# Fitting a nanobody to the exposed strands of a Rieske domain

An exposed β-strand poses two chemical problems for a binder. Its greasy side chains need a close-fitting nonpolar cover, while its backbone needs hydrogen-bond partners to replace any water that gets pushed aside. This site, on a Rieske 2Fe-2S domain-containing protein from Xanthobacter, presented both, with short strands bordered by loops and acidic residues.

The target sequence: MRVKLCDLADLKEGTMLPVGIGYTLVLAVWPQGGAPRALQGLCPHAGELLIDARFDGRTITCRAHDWAFDAMTGTCTVGGVCTLVEYPSQIQEGEMFVDIEGVRPNDLRR

The starting nanobody: QVQLQESGGGLVQAGGSLRLSCAASGYTVSEALQGWYRQAPGKEREFVAAIARGGITFYADSVKGRFTISRDNAKNTVYLQMNSLKPEDTAVYYCAAFRYAGSGPDYWGQGTQVTVSS

Co-folded model of the target and the binder:
Amino acid sequence: MRVKLCDLADLKEGTMLPVGIGYTLVLAVWPQGGAPRALQGLCPHAGELLIDARFDGRTITCRAHDWAFDAMTGTCTVGGVCTLVEYPSQIQEGEMFVDIEGVRPNDLRR
Amino acid sequence: QVQLQESGGGLVQAGGSLRLSCAASGYTVSEALQGWYRQAPGKEREFVAAIARGGITFYADSVKGRFTISRDNAKNTVYLQMNSLKPEDTAVYYCAAFRYAGSGPDYWGQGTQVTVSS
Repeated sequence: MRVKLCDLADLKEGTMLPVGIGYTLVLAVWPQGGAPRALQGLCPHAGELLIDARFDGRTITCRAHDWAFDAMTGTCTVGGVCTLVEYPSQIQEGEMFVDIEGVRPNDLRR
Repeated sequence: QVQLQESGGGLVQAGGSLRLSCAASGYTVSEALQGWYRQAPGKEREFVAAIARGGITFYADSVKGRFTISRDNAKNTVYLQMNSLKPEDTAVYYCAAFRYAGSGPDYWGQGTQVTVSS
């Protein structure tokens, strides 16, 4: 089931916004040179919330243990071997929508 | 112009309870992810709890089961009910909002002191 994630007006290239959807945290991310995406908001390393992760326009860095992720690919670039899952998303009339059904966030503790 | 004003802090004995309030003006609290952070002496500010637009809540592991975040949309106010308080909960508690994209909360209150004595 698709639900509204955010207005694009609240998101700009090079920024991100954490949003609670269903049972989880989703990051609305607009990487520099890319397009808006919906990424998992839980760090796979220890399950820490990425609610106030650092984002410089390219790299999302978890505040707990400084694991870092490329926002264009979701790939962990500092830390271990893992990815931030991308949820299906659509943009319609200046609004971004996401569907988290059937897609579980990656969690290396399991 | 956005303002967040905390209240309800104070001195309480271990095992006691306090309820913090965060009155917001300049925006509607139900449209943003709202949260509480705390900073103990000599430590960095840390996440405590957040409530999302749809009412889903998030908690730091250290407070799960003891703290409850809630929201009263008619009063444009977010609450933190703190039960079973421990001396380790002693800190300045800050209300915070994630209204616009960035790195962490983009609005902060001035903070309210909570002191839990043995």

Numbering runs sequentially along each chain, without an antibody scheme. Every structure here, and every gain, loss or tie, was a computational estimate rather than a measurement.

At the start, the binder's L33 and F98 shared a nonpolar patch formed by target P18 and I51, with framework residues F47 and Y37 alongside. CDR2 covered the turn following target G20, and CDR3 lay along target T15 to L17. Each trial mutated the best design so far, called the parent.

## CDR3 and the tip of CDR2

Trial 1 made D106I in the binder's CDR3, where the aspartate had no lasting contact with the target. The variant was predicted to be a far poorer binder than the parent, and it could not be placed reliably on the target. Contacts did not explain this, though the aspartate may have helped shape the loop.

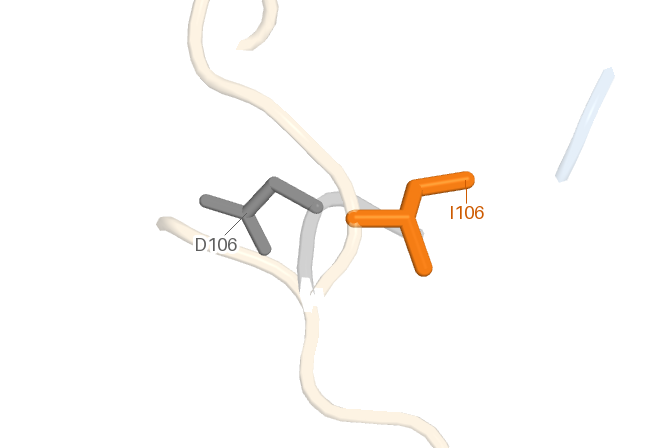
D106I laid onto the parent's pose, with the old side chain gray and the new one orange; target residues, blue in these close-ups, are too distant to appear. The close-ups each come from a single predicted structure, whose polar contacts are dashed; the description keeps to bonds found in a majority of the models.

Trial 2, F98W, enlarged the binder ring that rested against target P18 and I51. With tryptophan introduced, the modelled complex was weaker. The new ring touched the same residues, so its extra bulk found no new partner and perhaps fitted less comfortably in this parent.

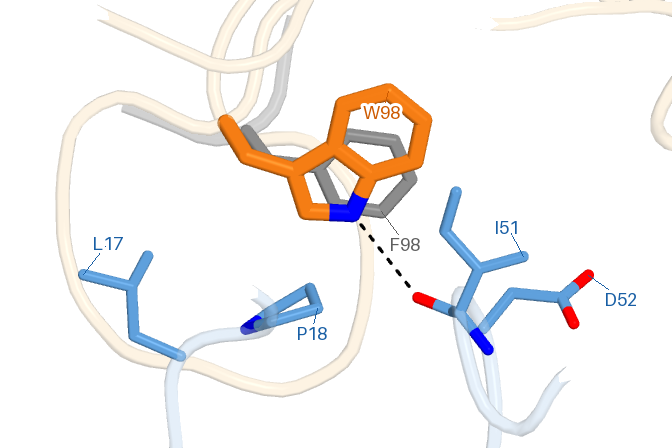
F98W with target L17, P18, I51 and D52.

Trial 3 made P105Y, replacing a CDR3 proline that had no consistent target contact. Carrying tyrosine, the binder was expected to interact far more weakly than the parent, and its placement became uncertain. Proline restricts the backbone, so it may have held CDR3 in a useful shape.

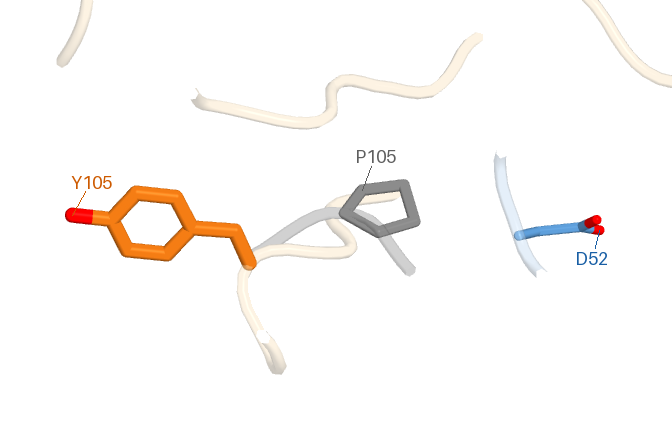
P105Y with target D52.

Trial 4, I56V, shortened a CDR2 side chain that lay against target G20 and Y23. In predicted binding, the mutation left the design about on par with the parent. Valine kept Y23 and traded G20 for G22, suggesting that either branched side chain could cover this turn. The parent kept isoleucine.

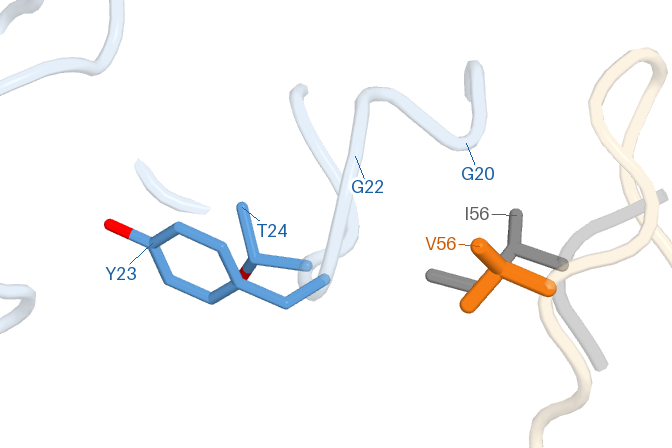
I56V with target G20, G22, Y23 and T24.

Trial 5 made R53I, removing a binder arginine that hydrogen-bonded to the backbone of target K4 and L5. Following this mutation, the complex showed severely impaired predicted binding, with no dependable pose. Isoleucine's side chain cannot donate hydrogen bonds, and in this parent apparently nothing made up for the loss.

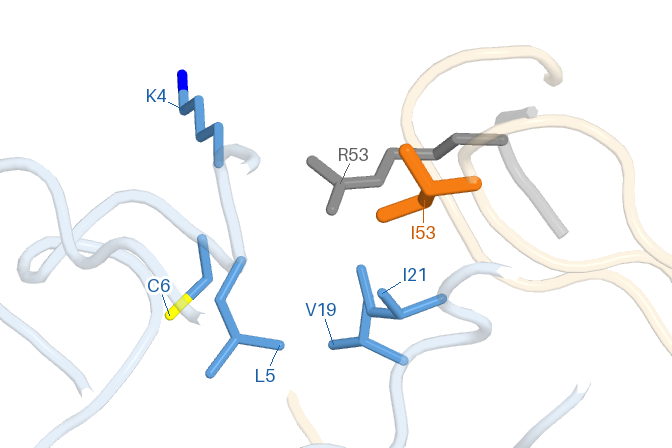
R53I laid onto the parent's pose, near target K4, L5, V19 and I21.

Trial 6, Y100Q, replaced a CDR3 tyrosine that only grazed target D10 and L17. The prediction was a better binder than the parent. Glutamine settled against D10, and a slimmer, flexible polar side chain plausibly suited that acidic edge better than a loosely held ring. The Y100Q design became the parent.

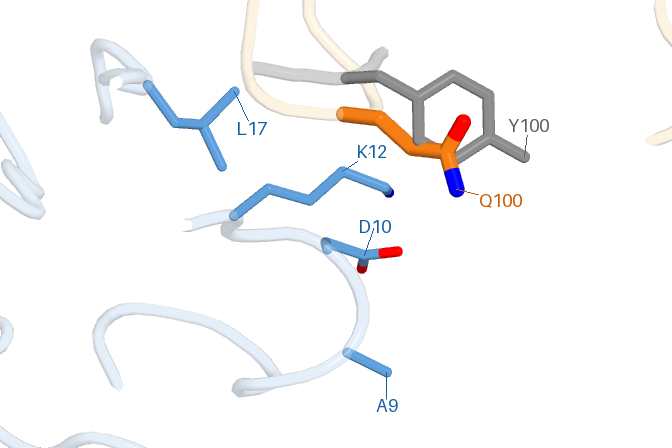
Y100Q with target A9, D10, K12 and L17.

## The loops around target P18 and G20

Trial 7 combined A52G, I56V and D106I. In the parent, binder A52 touched target G20, I56 touched target Y23, and D106 had no steady partner. With these introduced, the computed complex was much weaker and had no well-defined arrangement. D106I was the natural suspect given trial 1, but the three effects could not be separated.

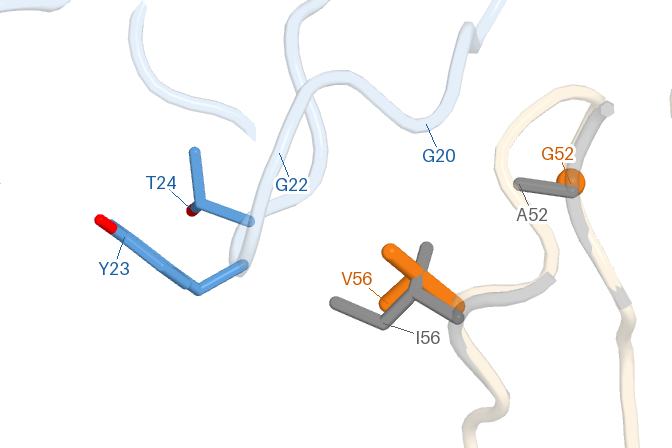
I56V and A52G laid onto the parent's pose, beside target G20, G22, Y23 and T24.

Trial 8 brought together R53I, F98W and P105Y. The binder's arginine bonded to the backbone of target K4 and L5, its phenylalanine covered target P18 and I51, and its proline made no regular contact. The variant's predicted interaction was far weaker than the parent's, and no reliable pose emerged. Each mutation had been unfavorable alone, so none could be singled out.

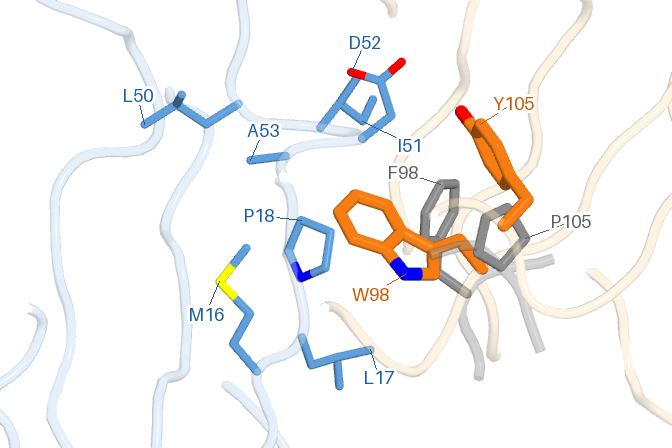
F98W and P105Y with target residues including P18, I51 and D52.

Trial 9 made A50F, A52S and F58N in CDR2. Binder A50 brushed target I51, A52 sat on target G20, and F58 spanned target G20, T24, L25 and L49. As modelled, the trio made the binder greatly inferior to the parent and left its position unresolved. Asparagine probably could not replace the broad nonpolar cover of F58, although crowding at position 50 or polarity at 52 could also have mattered.

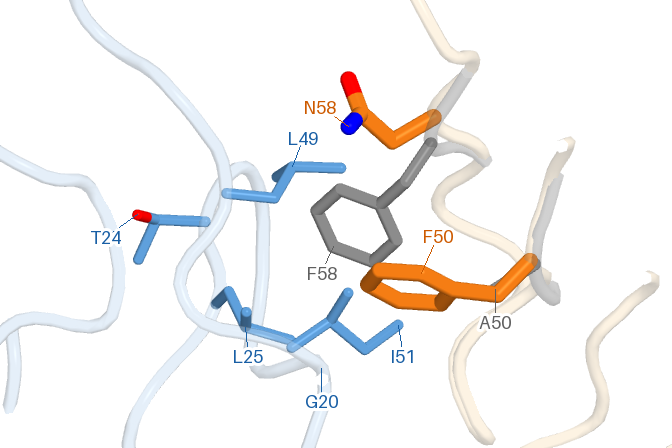
F58N and A50F laid onto the parent's pose, near target G20, T24, L25, L49 and I51.

Trial 10 combined L33F, Y59W and A101I. Binder L33 met target P18 and I51, and Y59 skimmed target L49. A101 nestled among target L11, T15, M16 and L17 while making a backbone-to-backbone hydrogen bond with D10. Following these mutations, predicted binding fell sharply, with no trustworthy pose. All three added bulk, so crowding was a reasonable guess, though its location was unclear.

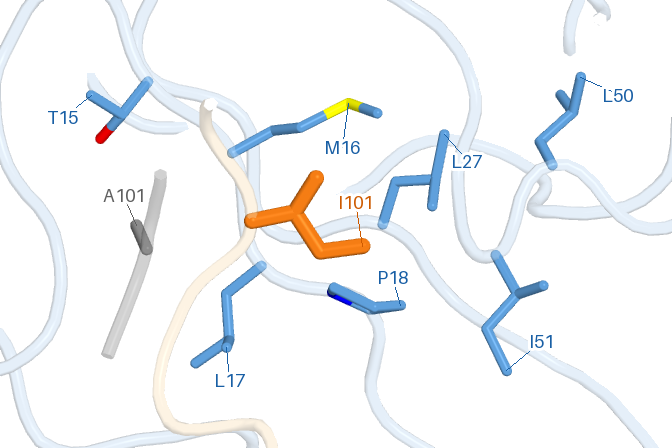
A101I laid onto the parent's pose, near target residues including T15, M16, L17 and P18.

Trial 11 made A52G, R53I and F98W. The binder's alanine touched target G20, its arginine bonded to the backbone of target K4 and L5, and its phenylalanine rested on target P18 and I51. The result was likely a better binder than the parent, and it became the new parent.

The backbone of binder I53 now hydrogen-bonded to that of target G20, which G52 only grazed. Binder W98 retained P18 and I51, while I56 added target G20 and T24. Perhaps glycine's small size and flexibility let CDR2 settle against the strand, making the arginine dispensable. That would fit the poor showing of R53I whenever A52 remained, but the gain could only be credited to the combination.

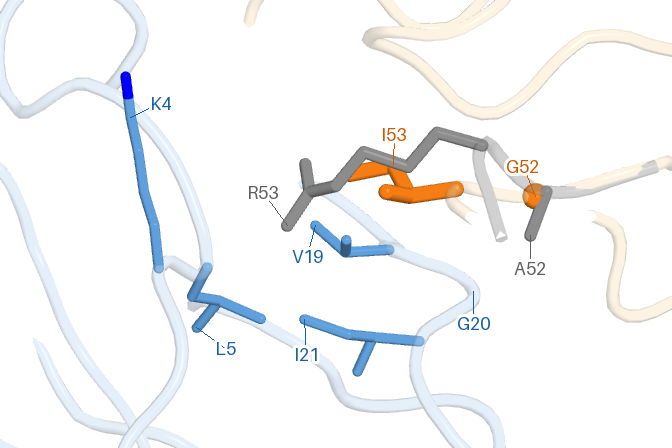
R53I and A52G with target K4, L5, V19, G20 and I21.

Trial 12 tested P105Y in this parent, where the binder's proline still had no lasting target contact. With tyrosine introduced, the predicted complex was far weaker and its geometry uncertain. The repeat of trial 3 in a different background supported a role for proline in shaping the loop.

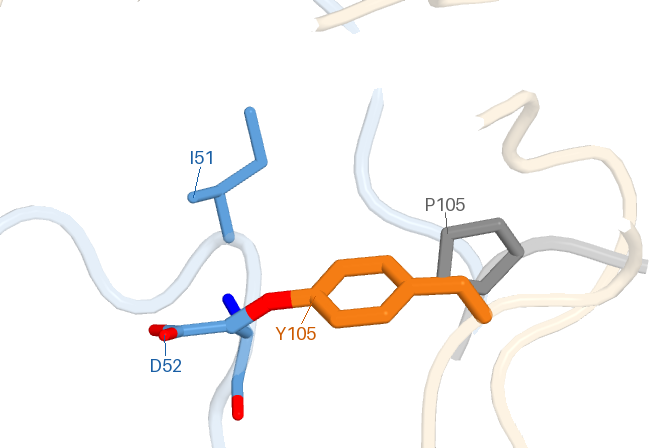
P105Y with target I51 and D52.

## The Y23 turn and the neighboring strand

Trial 13 combined I53V, I56S and G102A. Binder I53 and G102 made backbone hydrogen bonds with target G20 and M16, respectively, and I56 covered target G20, Y23 and T24. Carrying all three mutations, the binder formed a much weaker computed interaction than the parent.

Binder V53 had no steady contact, S56 touched only target G22, and Q100 lost target D10, although A102 kept the bond to M16. New hydrogen bonds appeared from binder Y37 to target D52 and from W98 to the backbone of target I51. These apparently could not offset the loosened CDR2, though no single mutation could be blamed.

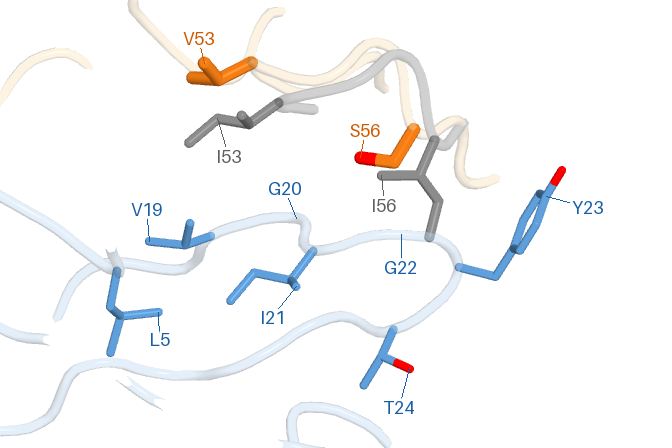
I56S and I53V with target residues including G20, G22, Y23 and T24.

Trial 14 returned to I56V, with the binder's isoleucine now lying across target G20, Y23 and T24. For binding, valine presumably left the design on par with the parent. It touched target G20, I21 and Y23, again suggesting some latitude for a compact nonpolar side chain. Isoleucine stayed.

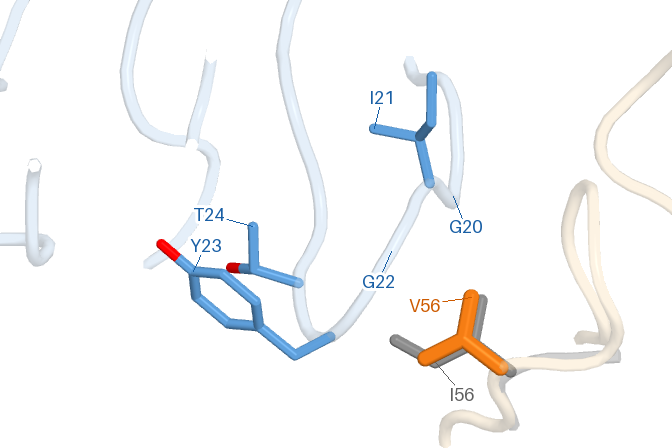
I56V with target G20, I21, G22, Y23 and T24.

Trial 15 made A101I alone. The binder's alanine sat among target L11, T15, M16 and L17, its backbone bonded to that of D10. Following the mutation, modelled binding was badly impaired and the binder had no clear placement. The niche probably held a methyl group but not a branched chain, which could also have accounted for trial 10.

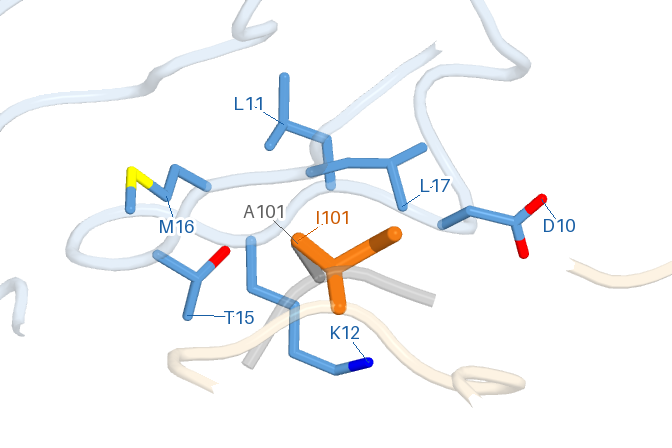
A101I with target D10, L11, K12, T15, M16 and L17.

Trial 16, L33P, changed the CDR1 leucine lying against target P18 and I51. This was predicted to give a far poorer binder, and no convincing pose was found. Proline has less reach and lacks a backbone NH, so it may have both uncovered the patch and distorted the binder.

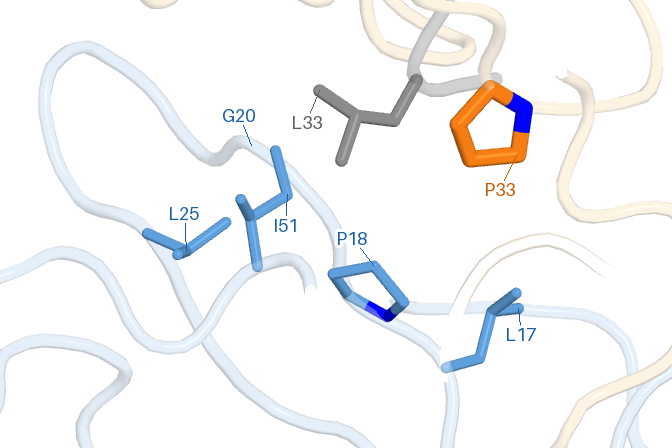
L33P with target L17, P18, G20, L25 and I51.

Trial 17 combined I56V, P105Y and D106I. Binder I56 touched target G20, Y23 and T24, while neither CDR3 residue had a steady partner. With these introduced, the computed complex was much weaker and lacked a reliable pose. Since I56V alone had been neutral in this parent, the CDR3 pair was the likely cause.

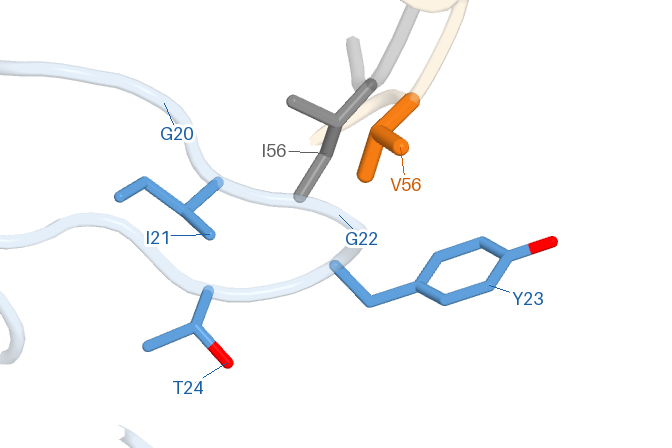
I56V with target G20, I21, G22, Y23 and T24.

Trial 18, I56F, put an aromatic ring where the binder's isoleucine covered target G20, Y23 and T24. Carrying it, the binder was expected to interact more weakly than the parent. Phenylalanine touched G22 and Y23 but lost G20 and T24, suggesting that the ring was too large to tuck in as isoleucine or valine could.

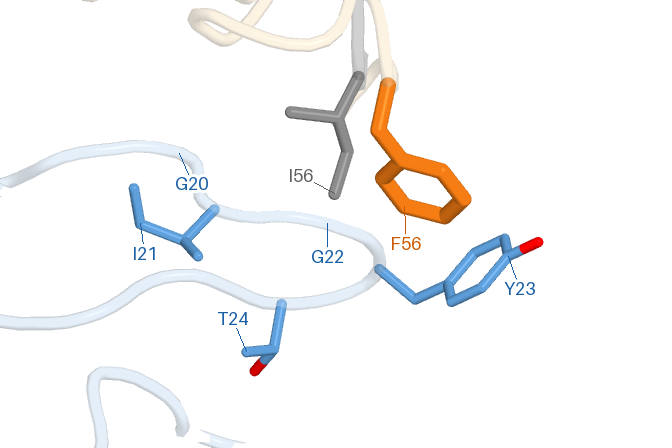
I56F with target G20, I21, G22, Y23 and T24.

## What this target wants from a binder

The best design overall came from trial 11 and carried A52G, R53I, F98W and Y100Q. It was predicted to bind far better than the starting nanobody, although confidence in its modelled interface was only moderate.

Its sequence: QVQLQESGGGLVQAGGSLRLSCAASGYTVSEALQGWYRQAPGKEREFVAAIGIGGITFYADSVKGRFTISRDNAKNTVYLQMNSLKPEDTAVYYCAAWRQAGSGPDYWGQGTQVTVSS

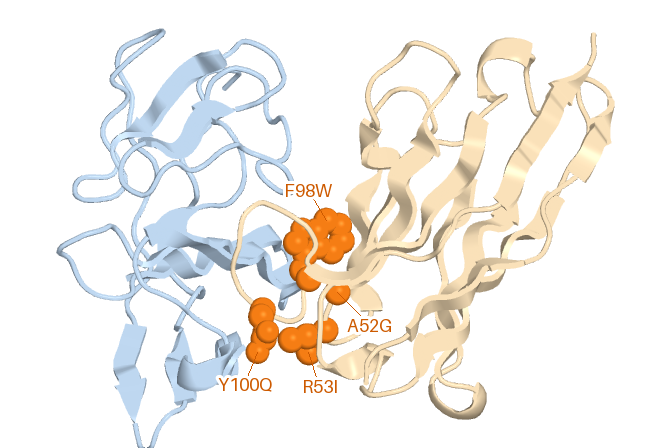
The whole final complex, with the target pale blue, the binder pale orange and the side chains that differ from the start as orange spheres.

The predictions favored nonpolar cover for the target's greasy surface. Binder L33 and W98 lay over target P18 and I51, F47 over L49 and I51, and F58 across G20, T24, L25 and L49. At the target's Y23 turn, binder position 56 did best with a compact branched side chain, either isoleucine or valine.

They also favored close backbone pairing, with binder I53 bonded to target G20, A101 to D10, and G102 to M16. Position 101 appeared to need a small side chain, and position 100 preferred glutamine to tyrosine beside the target's aspartate. Binder G52, I53 and W98 were supported only as a set, since R53I and F98W each lowered predicted binding when tried alone.

The changes to avoid, by these estimates, were bulk at binder position 101, phenylalanine at 56, proline at 33, and large hydrophobic replacements for P105 or D106, which seemed to matter even without steady contact with the target.